# Designing an antibody Fv against an Acidobacteriota cupin

The target is a cupin type-2 domain-containing protein from unclassified Acidobacteriota: MMLLMRIDRWDVRRDGPLSEAALQRKLQALGYQVTARTYSSGSASPTCTDSKERIEAVVHGLVKVSIDGEAAILTAGDVVYVPRGAVRRVEVVGTNSAHCLEAVYQTDEDEVA

The starting Fv, numbered sequentially along each chain: VH: EVQLVESGGGLVQPGGSLRLSCAASGFTVSNYFIHWVRQAPGKGLEWVAGIRISNGLTYYADSVKGRFTISADTSKNTAYLQMNSLRAEDTAVYYCARINGSKGNAFAYWGQGTLVTVSS VL: DIQMTQSPSSLSASVGDRVTITCRASQDVSFFVAWYQQKPGKAPKLLISWNDELASGVPSRFSGSGSGTDFTLTISSLQPEDFATYYCQQYRSPPWTFGQGTKVEIK

Folding the sequences together gives this model.
């Protein structure tokens, strides 16, 4: 049994011109609440586990996303699905900062301030 | 338990109007993406409209844009589909559906549907 | 708009048969594919989301596979309750579109 990361890549012919606003609109059309986050060069998120599924999306920059021991390098326009309960970490690659969108589907169980 | 109950279907003449209701129970309608999907007799499924109240966003299929309006009343936990300028090709069973974020945006919950017949 | 084309339109099969239904998207839809079962007079029932993730309570004889533009629903051993119409659906981008359906009938 192999765990495979679900990664969706931006294609201008399919998706139109890439921009933060366009990527945000795509995630909102899936029903998600979207927030932006910028990672400094050389930084990483803490390793964490979420009770809810979420999406990590890259506006610009390079990040390594680790999900349950699998890892992939993401760049502008890339989107990865993080299953509920998965152990994840986001790590900036290279010398530049990374600007990302994080998408979460809020439900009745998530109604916290 | 999650339930969706559609109502408001019936027989209407071309050019007429109907308002469909989708009464929700077991969840708060404003926390979920709610959709209308229709099925003409003997035909496949066609998505019609969707509403995500928390984002303030509505979406429409091109075939109904300008004629149908999706809305919700959170005090009644109910979504609506206002259908104006109805045409014969709008004849269908109309289903209300909800997605579940933990299962992606697939339509995890459906009502039993309400029949709309547009005929002279 | 992304078109979803199912094949075949209908098939006849016996209990115990392996059944395969295919769905082709007109554009790359990545893994944003769902499969539904519908019996006459009933609402559709979600079987699979995320291309290959079984919905709660769906028997393990159902499976989904594929990626990009080519997707497959497989029933490993057809049961009497599986005679129904099956629909694929993409949900990568609006408008959310369905295949035209595949009717599975008893032989």

Every structure and every effect on binding described here is a computer prediction, and none has been measured.

## Light P94L

Light P94, in CDR-L3, rests against A29 in a target helix. What does a longer hydrophobic side chain do here?

The modelled interaction gets weaker, and the starting design stays. Leucine still meets A29, so the local contact explains little. Elsewhere, heavy R98 gains a salt bridge to target E111, while heavy N55 loses its hydrogen bond to the backbone of target Y32.

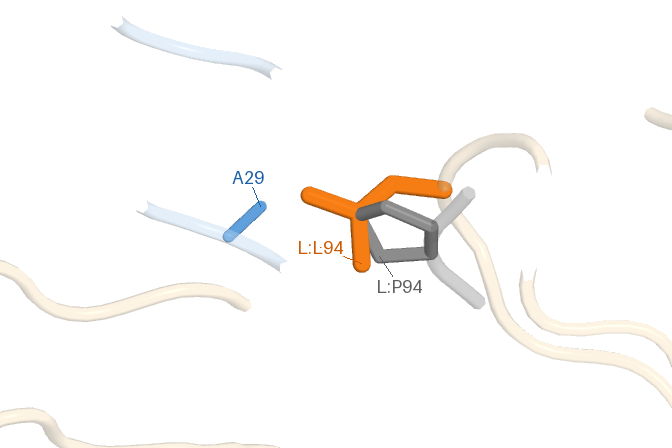
Light P94L beside target A29, with the old side chain gray, the new one orange and target residues blue. Throughout, dashed lines are the polar contacts of just the one model drawn; the text counts only contacts that most of the models share.

## Light F31S

Light F31, in CDR-L1, lies against the target's strand residues R6, I7, D8 and Y81. Can a small polar residue take its place?

The result is a large predicted loss. Serine only grazes R6, and neighboring light F32 loses touch with target L30. The ring probably supplies a broad contact surface that serine cannot match.

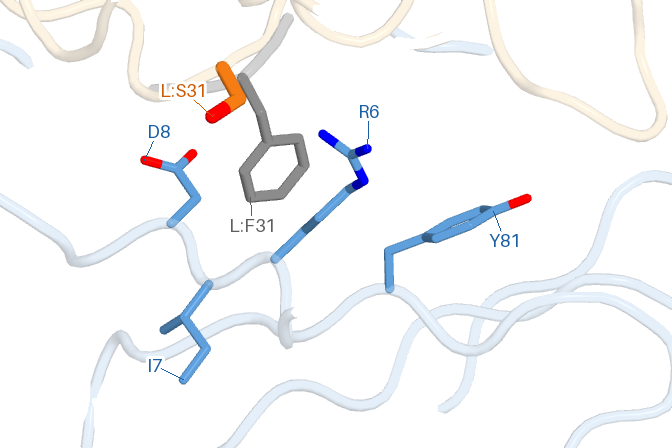
Light F31S with target R6, I7, D8 and Y81.

## Heavy S102D/N105P

In CDR-H3, heavy S102 brushes target E53 and R84, while heavy N105 touches target L30 and hydrogen-bonds to its backbone. How do an acid and a proline fare?

They bring a predicted gain, and this mutant becomes the best design so far. D102 forms a salt bridge with R84, although heavy K103 now sits near that same positive charge. P105 gives up the hydrogen bond but stays against L30. Charge pairing and a stiffer loop may both help, but their shares cannot be separated.

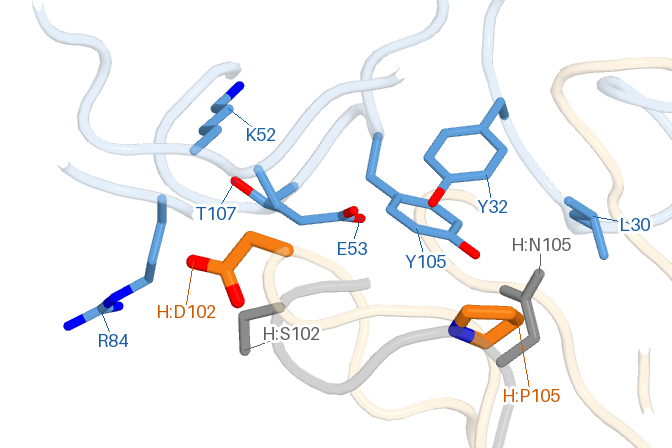
Heavy S102D/N105P among target residues including L30, E53 and R84.

## Heavy G104S with light S30T/F31L

The backbone of heavy G104 hydrogen-bonds to target E53. Light S30 hydrogen-bonds to target D8, and light F31 covers the strand patch around it. Are these modest substitutions tolerated together?

The modelled interaction gets much weaker, and the mutant is set aside. The Fv cannot be placed reliably, so there are no new contacts to read. Removing the F31 ring is a plausible cause, though replacing glycine could also strain CDR-H3.

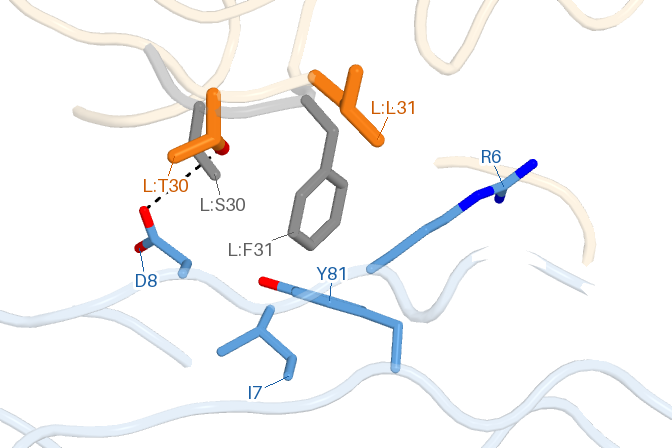
Light S30T/F31L with target R6, I7, D8 and Y81.

## Heavy Y59A

Heavy Y59, in CDR-H2, leans on target A29. What happens when this ring is cut back to a methyl group?

The prediction hardly moves, and Y59 stays. Alanine makes no consistent contact, while light W96 picks up target L30. Either the tyrosine contributes little or the new contact compensates.

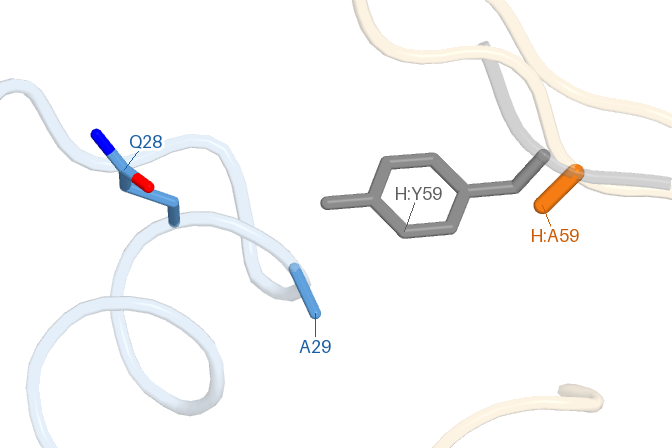
Heavy Y59A near target Q28 and A29.

## Heavy R52N/P105N with light W96F

Heavy R52 touches target G31 and hydrogen-bonds to its backbone. Heavy P105 meets target L30, and light W96 meets target A29. What follows from shrinking two side chains and restoring the asparagine?

A predicted loss follows, so none is kept. N105 regains its hydrogen bond to L30, but N52 and F96 only skim the target. The shorter side chains may lack the reach needed, although removing the proline could matter too.

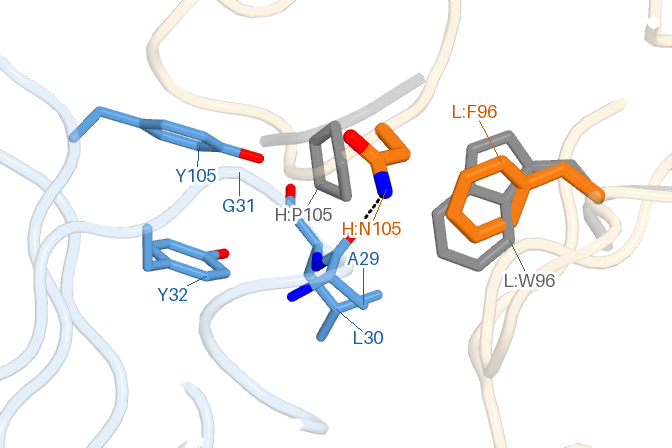
Heavy P105N and light W96F near target A29, L30 and G31.

## Heavy G101Y with light Y91M

Heavy G101 has only faint contact with target E53 and Y105, as does light Y91 with target L30. What do a new ring and a flexible methionine offer?

The modelled interaction stays about level, and neither is adopted. Y101 lies against target Y32 and Y105 and hydrogen-bonds to the L30 backbone, while M91 remains marginal. However, heavy G104 loses its bond to target E53, and heavy P105 leaves L30. The new contacts seem to be traded for old ones.

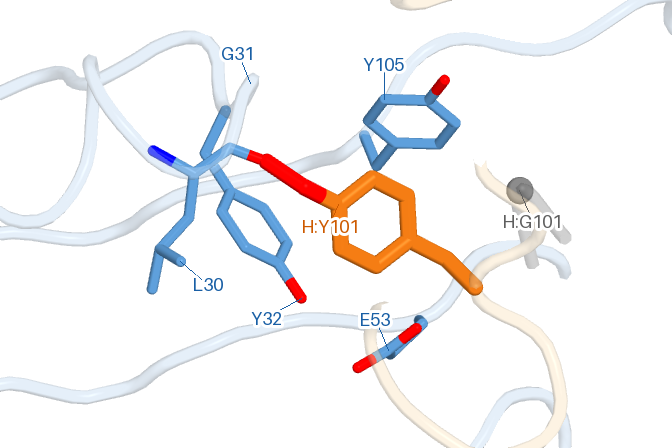
Heavy G101Y near target L30, Y32 and Y105, with the old binder laid onto the new pose.

## Light F31Y/R92E/W96L

Light R92 forms salt bridges with target D8 and D15, yet also sits near the positive R14 and K26. Light F31 covers the strand patch, and light W96 touches target A29. How does a charge reversal fare alongside two ring substitutions?

This mutant is a predicted loss and is dropped. E92 pairs with R14 and K26 but now faces D8 and D15, exchanging one repulsion for another. The Fv shifts, Y31 retains only R6, and L96 just brushes target L30. Any of the three could be responsible.

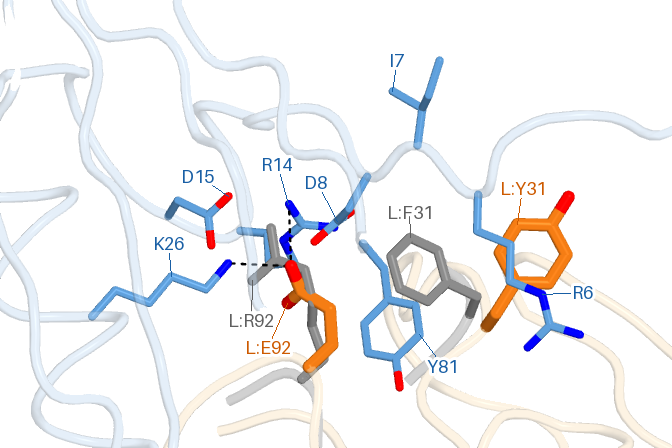
Light F31Y/R92E with target residues including R6, D8, R14, D15 and K26.

## Heavy G26K/Y59I

Heavy G26, in CDR-H1, grazes target D108, and heavy Y59 rests on target A29. Does a lysine near that acid, together with an isoleucine, make a difference?

Predicted binding is essentially unchanged, so the best design so far stands. Neither new side chain holds a contact with the target. As with alanine, the Y59 ring appears dispensable.

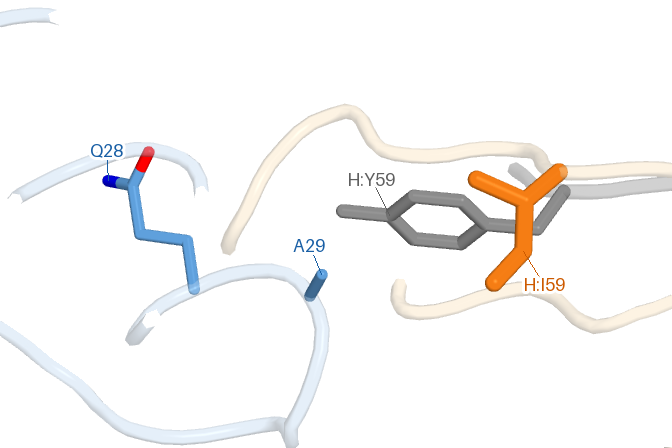
Heavy Y59I near target Q28 and A29.

## Light F31Y

Light F31 spans target R6, I7, D8 and Y81. What does adding just a hydroxyl do?

The modelled interaction weakens, and phenylalanine stays. Tyrosine hydrogen-bonds to the R6 backbone and still touches R6, I7 and Y81, but loses D8. The site seems to fit phenylalanine closely, and the new bond may not repay the cost of accommodating a polar tip.

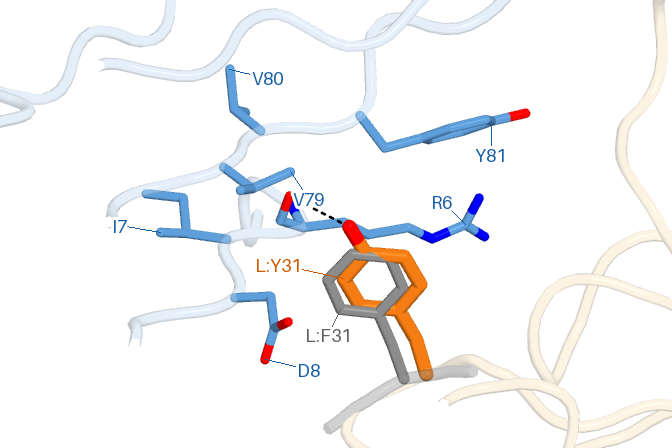
Light F31Y with target residues including R6, I7, D8 and Y81.

## Light P94L with heavy D102 and P105 in place

Light P94 still touches target A29 in the best design so far. How does leucine fare on this background?

Here it is a predicted gain, and L94 is carried forward. Leucine only brushes A29, while light W96 gains target L30. That contact also appeared in mutants with no net change, so it is an incomplete explanation. The same substitution lost before CDR-H3 was altered, which suggests that its effect depends on its surroundings.

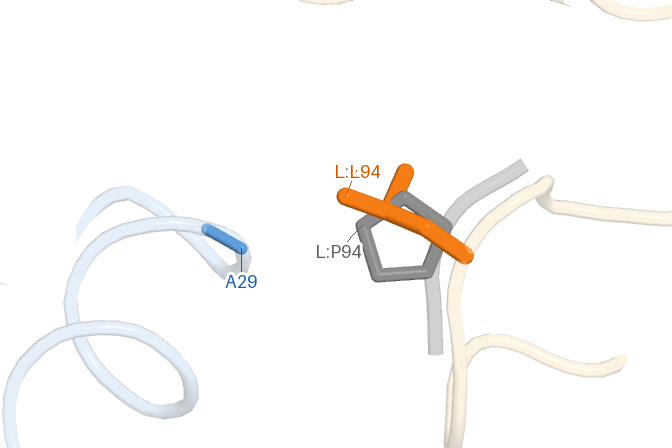
Light P94L next to target A29.

## Light S30Y/E53V/R92Y

Light S30 touches target D8. Light E53 hydrogen-bonds to target Y81 but lies near the target's own E53, and light R92 bridges target D8 and D15. Can larger or less polar residues serve instead?

The predicted loss is large, and all three are discarded. No dependable arrangement of the complex emerges. Crowding around D8 and the removal of polar partners are both plausible causes.

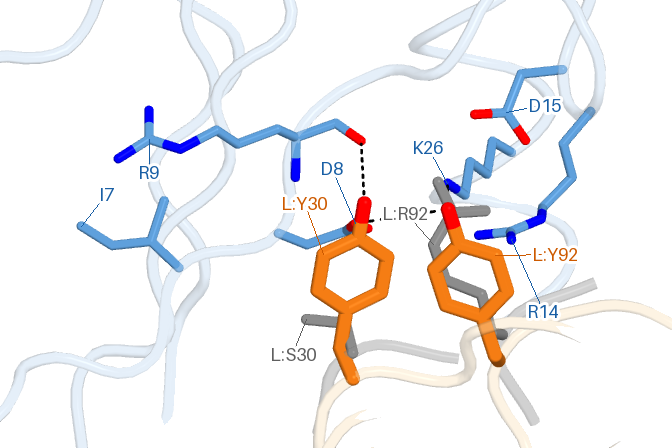
Light S30Y/R92Y with target residues including D8, R14, D15 and K26.

## Heavy I99A with light F31L

Heavy I99, in CDR-H3, touches target Y105, and light F31 occupies the strand patch. What comes of making both smaller?

The modelled interaction becomes far weaker, and the pair is rejected. A99 still reaches Y105, but L31 keeps only R6, and light E53 loses its hydrogen bond to target Y81. Given the other results at light 31, leucine is the likelier cause, though it is not tested alone.

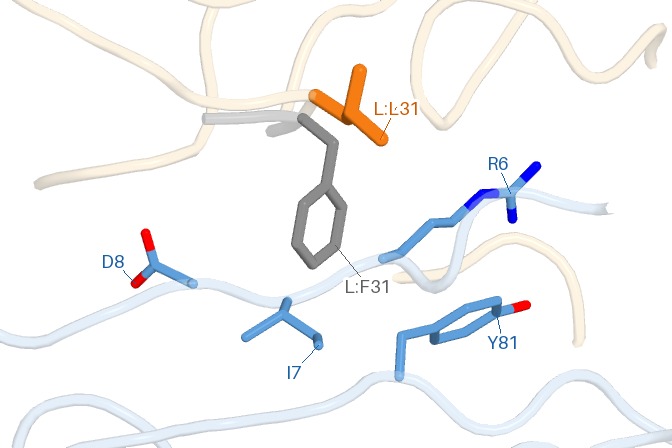
Light F31L with target R6, I7, D8 and Y81.

## Heavy T28N

Heavy T28, in CDR-H1, hydrogen-bonds through its backbone to target D108. Does the identity of its side chain matter?

There is no clear predicted gain or loss, and threonine stays. Asparagine makes the same backbone bond, which probably explains the tolerance.

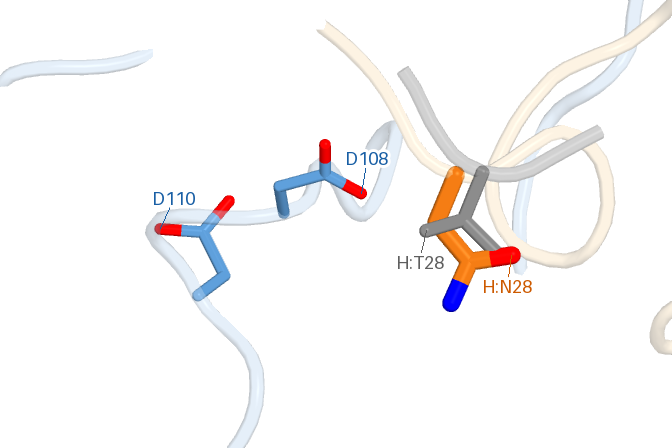
Heavy T28N near target D108 and D110.

## Heavy F33M/I99A with light S93E

Heavy F33 lies against target A29, L30 and G31, and heavy I99 against target Y105. Light S93 only just reaches target D15. How do two slimmer side chains and an added acid fare?

The modelled interaction gets stronger, and all three are kept. M33 holds A29 and G31, and A99 still meets Y105. E93 forms a salt bridge with target R14 despite the nearby D15. Light Q27 gains a hydrogen bond to R14, and light R92 gains one to the backbone of target R9. Better pairing around R14 may help, but no substitution is isolated. The presence of I99A in this gain further implicates F31L in the earlier loss.

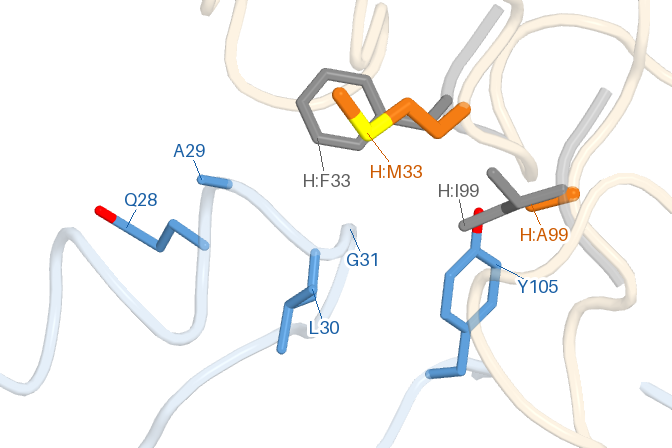
Heavy F33M/I99A with target residues including A29, L30, G31 and Y105.

## What this target wants from a binder

The best design overall carries heavy F33M/I99A/S102D/N105P and light S93E/P94L. Its interface is confidently modelled, with a large predicted gain over the start.

Its sequences are: VH: EVQLVESGGGLVQPGGSLRLSCAASGFTVSNYMIHWVRQAPGKGLEWVAGIRISNGLTYYADSVKGRFTISADTSKNTAYLQMNSLRAEDTAVYYCARANGDKGPAFAYWGQGTLVTVSS VL: DIQMTQSPSSLSASVGDRVTITCRASQDVSFFVAWYQQKPGKAPKLLISWNDELASGVPSRFSGSGSGTDFTLTISSLQPEDFATYYCQQYRELPWTFGQGTKVEIK

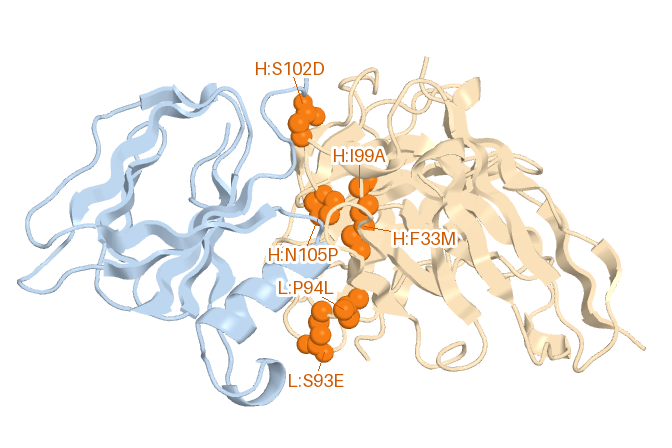
The whole final complex, with the target pale blue, the binder pale orange and the side chains that differ from the start as orange spheres.

Most clearly, the predictions favor phenylalanine at light 31, against target R6, I7, D8 and Y81. Serine and tyrosine each lose on their own, and both mutants containing leucine there lose heavily.

Around that ring, the favored design matches the target's charges. Light D52 pairs with R6, light R92 with D8 and D15, light E93 with R14, and heavy D102 with R84. Small, polar light S30 hydrogen-bonds to D8. These assignments are less certain, since none is changed alone.

At target A29, L30 and G31, the predictions favor hydrophobic contact from heavy M33, heavy P105 and light W96, with heavy R52 reaching the G31 backbone. Heavy 28 and 59 tolerate the substitutions tried, while leucine at light 94 helps only with the altered CDR-H3.

The predictions argue against replacing light F31, and more tentatively against crowding light 30, removing light R92, or shortening heavy R52 and light W96. An added hydrogen bond or salt bridge is not enough for a predicted gain when existing contacts are given up to make it.